# Single mutations in a minibinder against a histidine kinase

The binder covered a largely helical surface of its target, a histidine kinase, where a hydrophobic patch was bordered by histidines, small polar residues and charged side chains. The target sequence may represent a single domain of the protein, and the binder was a helical minibinder of 88 residues. All structures and binding outcomes described here were predicted by computation, not measured.

Target sequence: MPQHDATMAFSRPGGEASGRSRSRSRLLDLEHLSRQTMGDRALEQEVLAMFSHHIGAIRDGIAGADEAERRRLAHTLKGSARSVGAFALADCAQRIEVDPFDRASLSRLAALIGEVRDFIAAISR

Starting binder sequence: MSESEAFKKYKKIYLENFKKFVEKNKDDPELREIYKIKKGDEQFRMMIKFVRKLLAESEDKETQLAAEALVNITYSEMKKVLDEVLGQ

This is the structural model for those sequences.
């Protein structure tokens, strides 16, 4: 725990520059999300839970969808992923929006969604 | 279509989908209580929680589209829709 120990020690002079915690953000840039929610941790948790559900539904449905629906799902995923700071996932969604039948990108999308959902679950405990 | 134009087009779709969800549920007492919340960030959070609760109860398409919309719109945009459907 200890919010008390870690927070006091690390929130003091020389406070965290944006680069350090952000270099570990390949799945989800939490500093970006914090700025989007103005530091409201309860709101962050609800947004991430909704996002986790949303991307799971896309993973489950996109391969069976027709071209138009794949483009829509990819576009929607790209927007929501950028909004919460899941930039690698957004980039993958962009590739699918351009080429909805690229099997490599669809396979990578499923893997990234799994990793992002696992990460959200881990930080939400 | 440019990235900015695509964003604006899909934003309209998100807002329409959310509006349909609000219209479908306009008599739900929980939604009405959420509308009374004064703090904007709390209102947005409680709306997300409400939609998540409904998603856990069913695979309703309108609720799924509302969830999709909520991760893509701002509080201000959500509030405008709530005012339009639930307000005066």
């Amino acid at each position: 725990m200890p919010q008390h120990d870690a927070t006091m020690a690390f929130s003091r002079p020389g406070g965290e520059a944006s680069g350090r915690s952000r270099s570990r953000s390949r799945l989800l840039d939490l500093e970006h999300l914090s700025r989007q929610t103005m530091g409201d941790r309860a709101l962050e948790q609800e947004v991430l839970a909704m996002f986790s559900h949303h991307i799971g539904a896309i993973r489950d449905g996109i391969a069976g969808a027709d071209e138009a629906e794949r483009r829509r799902l990819a576009h929607t995923l790209k927007g929501s992923a950028r909004s919460v700071g899941a930039f690698a996932l957004a980039d993958c969604a962009q590739r699918i929006e351009v080429d909805p039948f690229d099997r490599a990108s669809l396979s990578r999308l499923a893997a990234l969604i799994g990793e992002v959902r696992d990460f959200i679950a881990a930080i939400s405990r | 279509m440019s990235e900015s134009e695509a964003f604006k087009k899909y934003k309209k779709i998100y807002l329409e989908n959310f509006k349909k969800f609000v219209e479908k549920n306009k008599d739900d007492p929980e939604l009405r209580e959420i509308y009374k919340i004064k703090k904007g960030d709390e209102q947005f959070r409680m709306m997300i929680k409400f939609v998540r609760k409904l998603l856990a109860e069913s695979e309703d398409k309108e609720t799924q589209l509302a969830a999709e919309a909520l991760v893509n719109i701002t509080y201000s945009e959500m509030k405008k829709v709530l005012d339009e459907v639930l307000g005066q």

In the starting model, binder helix 3 lay along the target from Asp40 to His53. Helix 4 reached from target Met50 and His54 across to Arg72, Thr76 and Ser80, while helix 1 met target Arg72, His75 and Thr76. Each candidate added one mutation to the best design so far, called the incumbent, and was compared with it.

## 1. L55Y

Binder Leu55, on helix 3, rested against target His53 and was replaced by tyrosine. In mutant L55Y, predicted target binding was diminished, and the starting design remained the incumbent. The candidate could not be placed reliably on the target, so no new contacts could be assigned. The larger, stiffer ring may have fitted poorly beside the histidine.

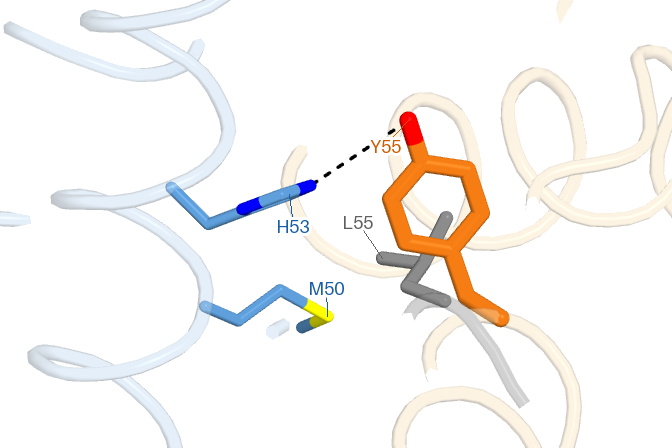
L55Y near target Met50 and His53, with the old side chain in gray, the new one in orange and target residues in blue. Only one of the repeated predictions is pictured each time, with dashes for its possible hydrogen bonds; the text follows the consensus of the predictions, so the two can differ.

## 2. V71L

Binder Val71, on helix 4, contacted target Met50, His54 and Ser80 and was lengthened to leucine. Modeling suggested that, upon V71L, the binder gained substantial affinity, and this candidate became the incumbent. Leu71 kept those partners and also reached target Phe51, while binder Leu70 came to lie against target Met50. The extra carbon probably filled hydrophobic space that valine had left open.

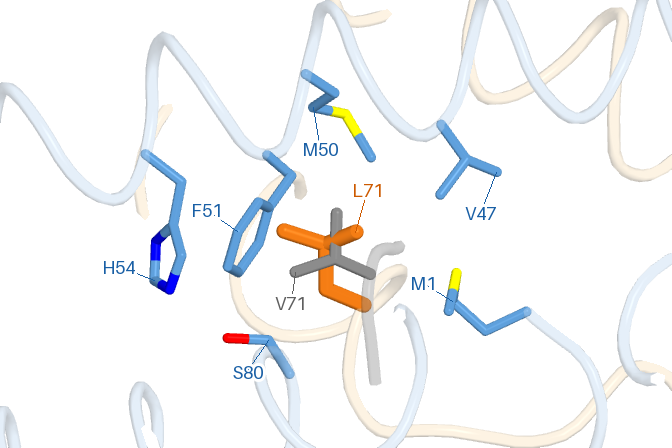
V71L among target Val47, Met50, Phe51, His54 and Ser80.

## 3. A67E

Binder Ala67, whose methyl group on helix 4 touched target Met50, was changed to glutamate. Compared with the incumbent, A67E was predicted to reduce affinity sharply, and the candidate was set aside. No dependable bound arrangement emerged, which left the loss without a structural explanation.

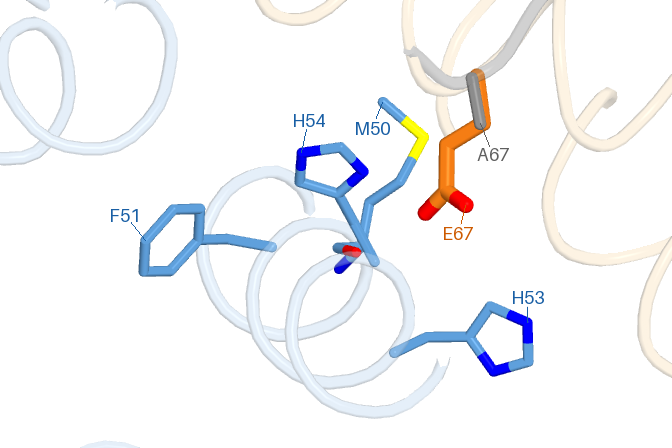
A67E overlaid on the incumbent's pose, with target Met50, Phe51, His53 and His54.

## 4. N72S

Serine replaced binder Asn72 on helix 4, which in the incumbent hydrogen-bonded to the backbone of target Thr76 and Ser80 and lay against Gly79. With N72S, binding was expected to decrease relative to the incumbent, so asparagine stayed. Ser72 only grazed target Met8 and Thr76, and the binder shifted. Serine was probably too short to bridge the same backbone groups.

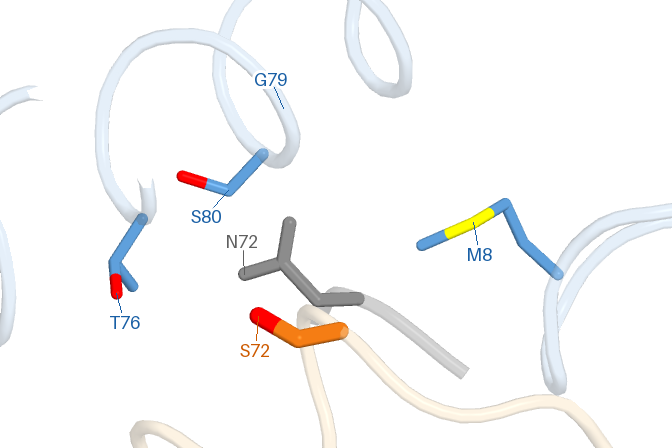
N72S with target Met8, Thr76, Gly79 and Ser80.

## 5. L71W

Binder Leu71, seated among target Met50, Phe51, His54 and Ser80, was enlarged to tryptophan. The computed verdict on L71W was greatly reduced binding, and leucine was retained.

Trp71 kept those neighbors and added target Val47 and Val84, but the binder moved. Among other changes, binder Arg45 lost contact with target Ala42 and Glu46, while binder Tyr10 gained a hydrogen bond to the backbone of target Arg72. The indole likely overfilled the site, touching more of the target at the expense of the overall fit.

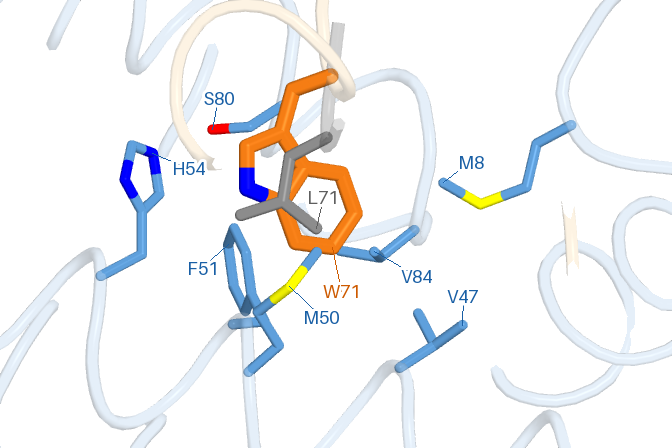
L71W among target Val47, Met50, Phe51, His54, Ser80 and Val84.

## 6. L71E

The same binder leucine, in contact with target Met50, Phe51, His54 and Ser80, was next changed to glutamate. Following L71E, predicted binding was much weaker, and the incumbent stood. The modeling gave no trustworthy placement. Burying a carboxylate beside methionine and phenylalanine would presumably strip it of water with little compensation.

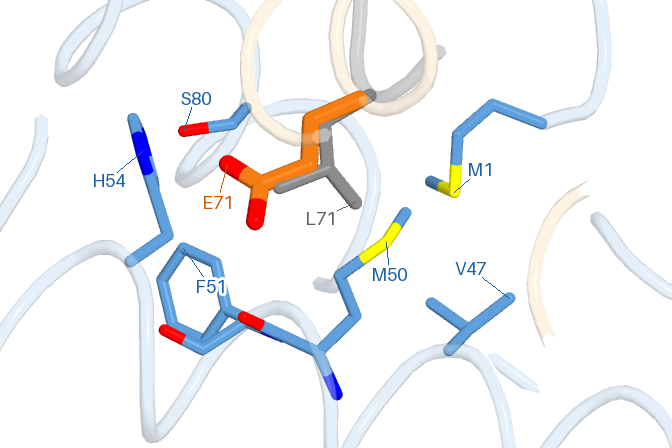
L71E overlaid on the incumbent's pose, with target Met50, Phe51, His54 and Ser80.

## 7. N72T

Threonine was substituted for binder Asn72, the hydrogen-bonding partner of the target backbone at Thr76 and Ser80. Mutant N72T showed strongly diminished binding in the model and was dropped. Thr72 lay against target Gly79 and Ser80 but made neither hydrogen bond, suggesting that simple contact could not replace the polar interactions of the amide.

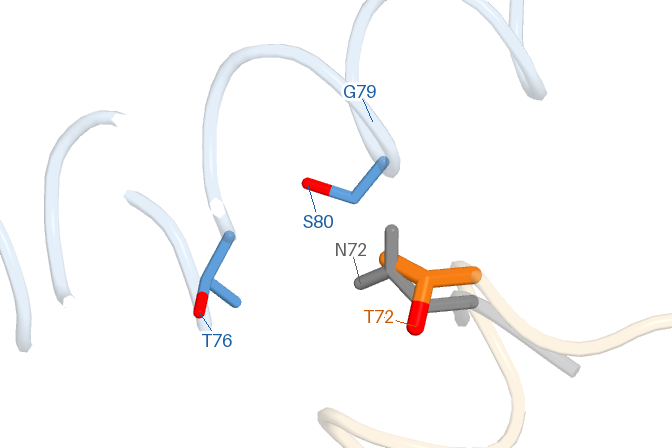
N72T beside target Thr76, Gly79 and Ser80.

## 8. Y10H

Binder Tyr10, on helix 1, leaned on target Arg72 and His75 and was exchanged for histidine. Modeling indicated that, upon Y10H, the binder lost considerable affinity, so tyrosine was kept. His10 touched and hydrogen-bonded to target His75 but no longer contacted Arg72. The new bond apparently did not make up for the broader surface of the tyrosine ring.

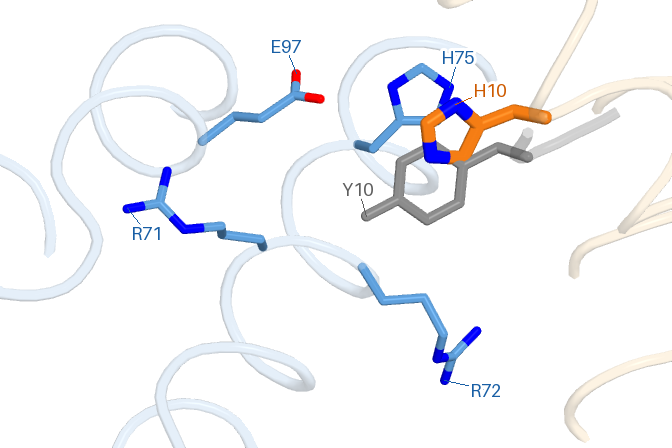
Y10H with target Arg71, Arg72, His75 and Glu97.

## 9. E68L

Leucine replaced binder Glu68 on helix 4, which formed a salt bridge with target Arg72 and contacted His54 and Thr76. Relative to the incumbent, E68L was predicted to lower affinity greatly and was not adopted. The position of the bound candidate was uncertain. Leucine cannot pair with the charge of arginine, so loss of the salt bridge was a plausible cause.

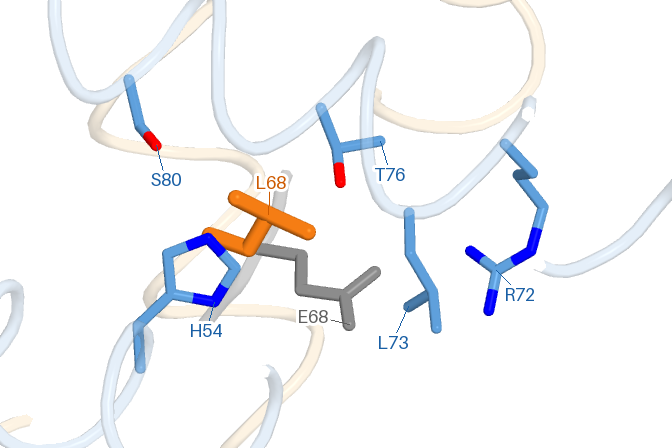
E68L near target His54, Arg72 and Thr76.

## 10. L65I

Binder Leu65, on helix 4, made only glancing contact with target Arg72 and was changed to its isomer, isoleucine. For the L65I variant, binding was expected to fall far below that of the incumbent, which was retained.

Ile65 had no persistent target contact. Binder Phe44 gained contact with target Leu43, and binder Lys61 no longer sat near the like charge of target Arg72. These changes did not explain the loss, although a β-branched side chain may have suited the helix less well.

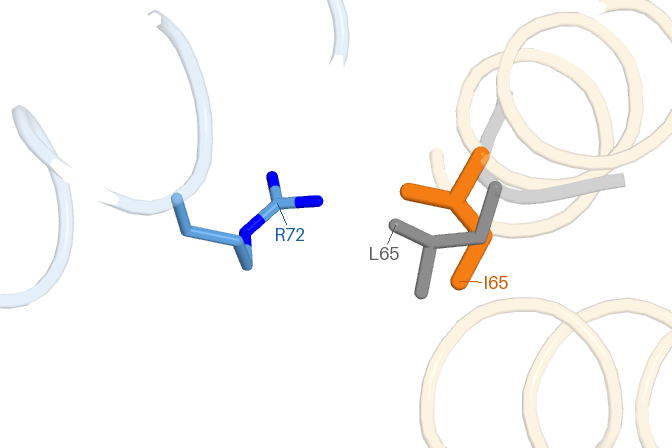
L65I beside target Arg72.

## 11. N72E

Binder Asn72, lying over target Gly79 and bonded to the backbone of Thr76 and Ser80, was mutated to glutamate. The predicted verdict on N72E was much poorer binding, and the incumbent was unchanged.

Glu72 kept the Gly79 contact and the Ser80 bond but not the bond to Thr76, and binder Leu70 lost contact with target Met50. Serine, threonine and glutamate all lacked the Thr76 bond, which suggested a need for both the reach of asparagine and its ability to donate a hydrogen bond.

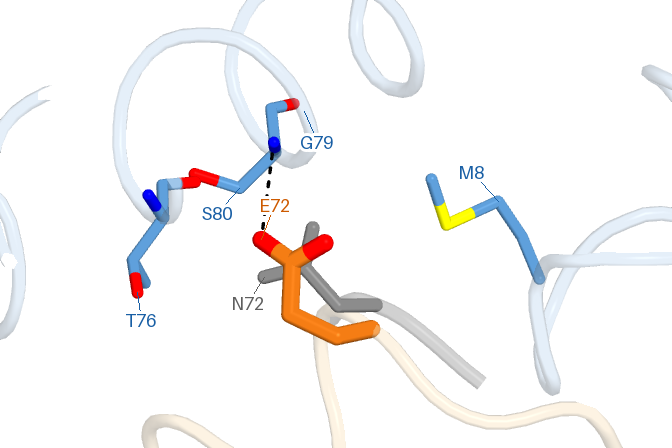
N72E with target Met8, Thr76, Gly79 and Ser80.

## 12. Y10E

Glutamate took the place of binder Tyr10, which rested on target Arg72 and His75. Following Y10E, modeled binding was severely reduced, and the mutation was discarded.

Glu10 still touched both residues, but the binder shifted. New contacts included binder Phe7 with target His75, whereas binder Arg45 parted from target Ala42 and Glu46. Together with Y10H, this implied that a large aromatic ring mattered more here than a charge complementary to the arginine.

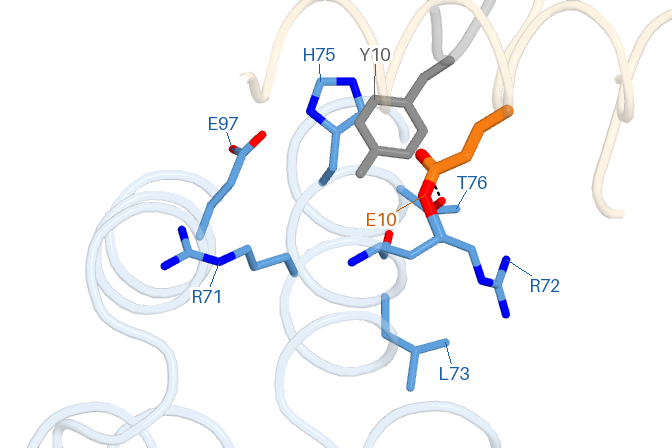
Y10E near target Arg71, Arg72, His75 and Thr76.

## 13. F7D

Binder Phe7, on helix 1, only brushed target His75 and was replaced by aspartate. In mutant F7D, predicted target binding was enhanced, and the new incumbent carried F7D/V71L. Asp7 likewise made only marginal contact with His75, so the contacts did not account for the gain. A small charged residue may have suited this edge of the interface better than a little-used hydrophobic ring.

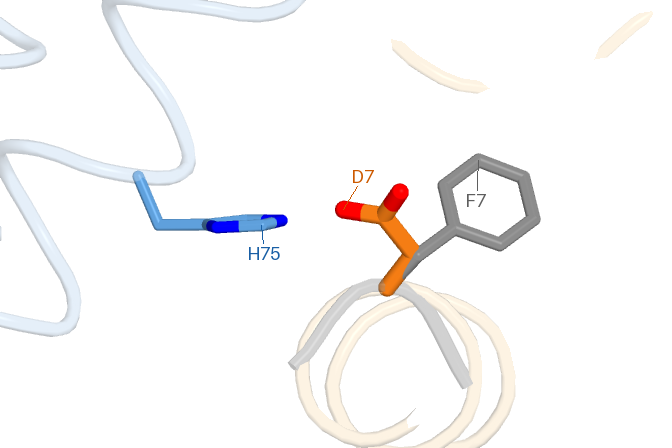
F7D beside target His75.

## 14. L70K

Binder Leu70, on helix 4, lay against target Met50 and was changed to lysine. Modeling suggested that L70K cost the binder affinity, and leucine stayed. Lys70 scarcely reached Met50, although binder Phe44 gained contact with target Leu43. The charged side chain probably covered the methionine less well than leucine had.

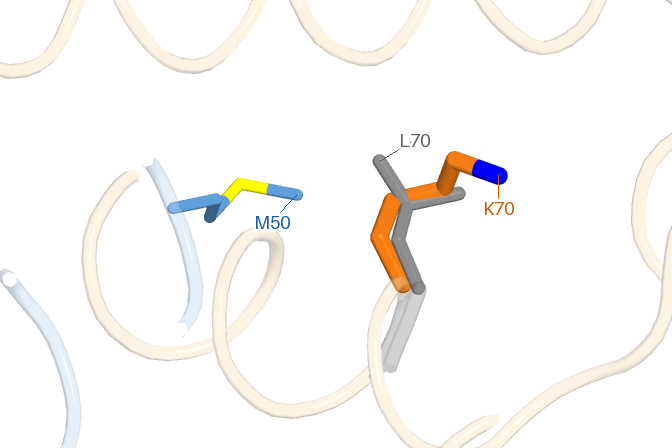
L70K beside target Met50.

## 15. I48E

Binder Ile48, on helix 3, fitted against target Glu46, Val47 and Met50 and was mutated to glutamate. Compared with the incumbent, I48E was predicted to weaken affinity drastically and was rejected. No reliable complex was obtained. The mutation likely removed hydrophobic contact while bringing a negative charge close to target Glu46.

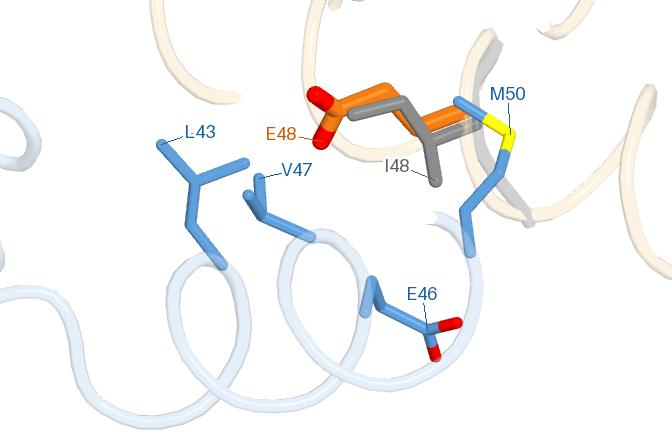
I48E overlaid on the incumbent's pose, with target Leu43, Glu46, Val47 and Met50.

## 16. A67E

Binder Ala67, still touching target Met50, was again changed to glutamate, now in the F7D/V71L background. With A67E, binding was expected to increase relative to the incumbent, and F7D/A67E/V71L was carried forward.

Glu67 lay along target Met50, His53 and His54 and hydrogen-bonded to His53. Its methylene groups probably extended the packing while its carboxylate found a polar partner. Candidate 3 had fared very differently with the same mutation, yet differed only at binder position 7. The contacts did not explain the reversal, which could reflect either dependence on the background or variability in the predictions.

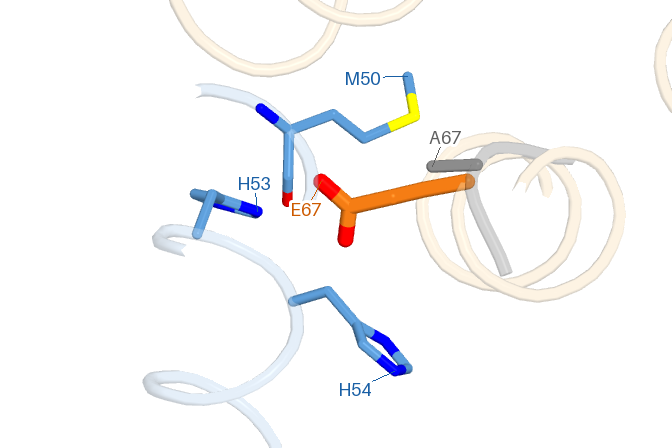
A67E with target Met50, His53 and His54.

## 17. E59D

Binder Glu59, in a loop, hydrogen-bonded to target His53 and was shortened to aspartate. The computed verdict on E59D was essentially unchanged binding, and the incumbent was kept. Asp59 made no lasting target contact. The loop's hydrogen bond therefore seemed to contribute little, perhaps because binder Glu67 also engaged that histidine.

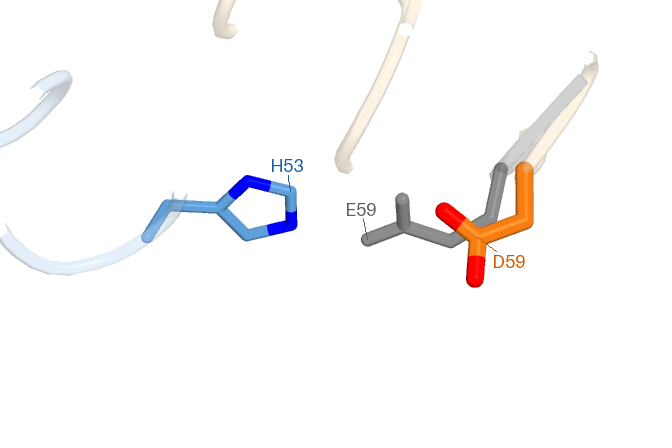
E59D near target His53.

## 18. I73L

Binder Ile73, a loop residue just beyond helix 4 with no consistent target contact, was replaced by leucine. Following I73L, predicted binding was about the same, and the mutation was not carried forward. Leu73 also had no stable partner on the target, so this conservative exchange probably left the interface undisturbed.

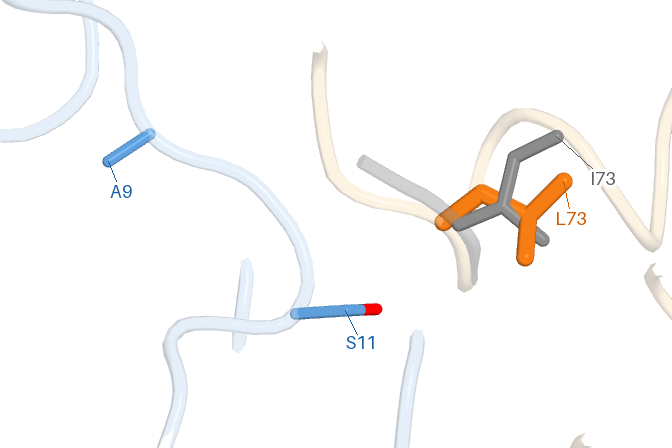
I73L with target Ala9 and Ser11.

## The final design

The best design overall was candidate 16, carrying F7D/A67E/V71L. It ranked far above the starting design in predicted binding, and its interface was modeled with confidence. In this complex, binder Asp7 hydrogen-bonded to target His75, an interaction not seen when F7D was introduced.

Final binder sequence: MSESEADKKYKKIYLENFKKFVEKNKDDPELREIYKIKKGDEQFRMMIKFVRKLLAESEDKETQLAEEALLNITYSEMKKVLDEVLGQ

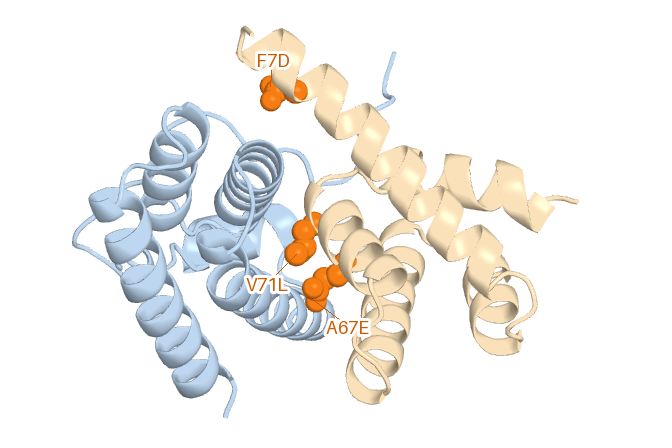
The final complex, with the target in pale blue, the binder in pale orange and side chains that differ from the start as orange spheres.

## What the target favored in a binder

The predictions favored well-fitted hydrophobic side chains around target Met50. At binder position 71, leucine gave the largest predicted gain, whereas valine appeared too small, tryptophan too large and glutamate too polar. Binder Ile48 and Leu70 covered the same methionine, and each outperformed its charged replacement.

Around this patch, the models preferred specific chemistry on the binder: Asn72 to hydrogen-bond to the target backbone at Thr76 and Ser80, Glu68 to pair with target Arg72, and the ring of Tyr10 to lie against target Arg72 and His75. Aspartate was favored over phenylalanine at position 7. Glutamate at position 67, facing target His53, was favored only in the design that already carried Asp7. Binder positions 59 and 73 tolerated conservative changes.

The predictions argued against charge at binder positions 48, 70 and 71, against bulky aromatics at 55 and 71, and against isoleucine at 65, even though that position had little contact with the target. Added contacts did not compensate when a mutation displaced the binder or gave up a well-fitted interaction.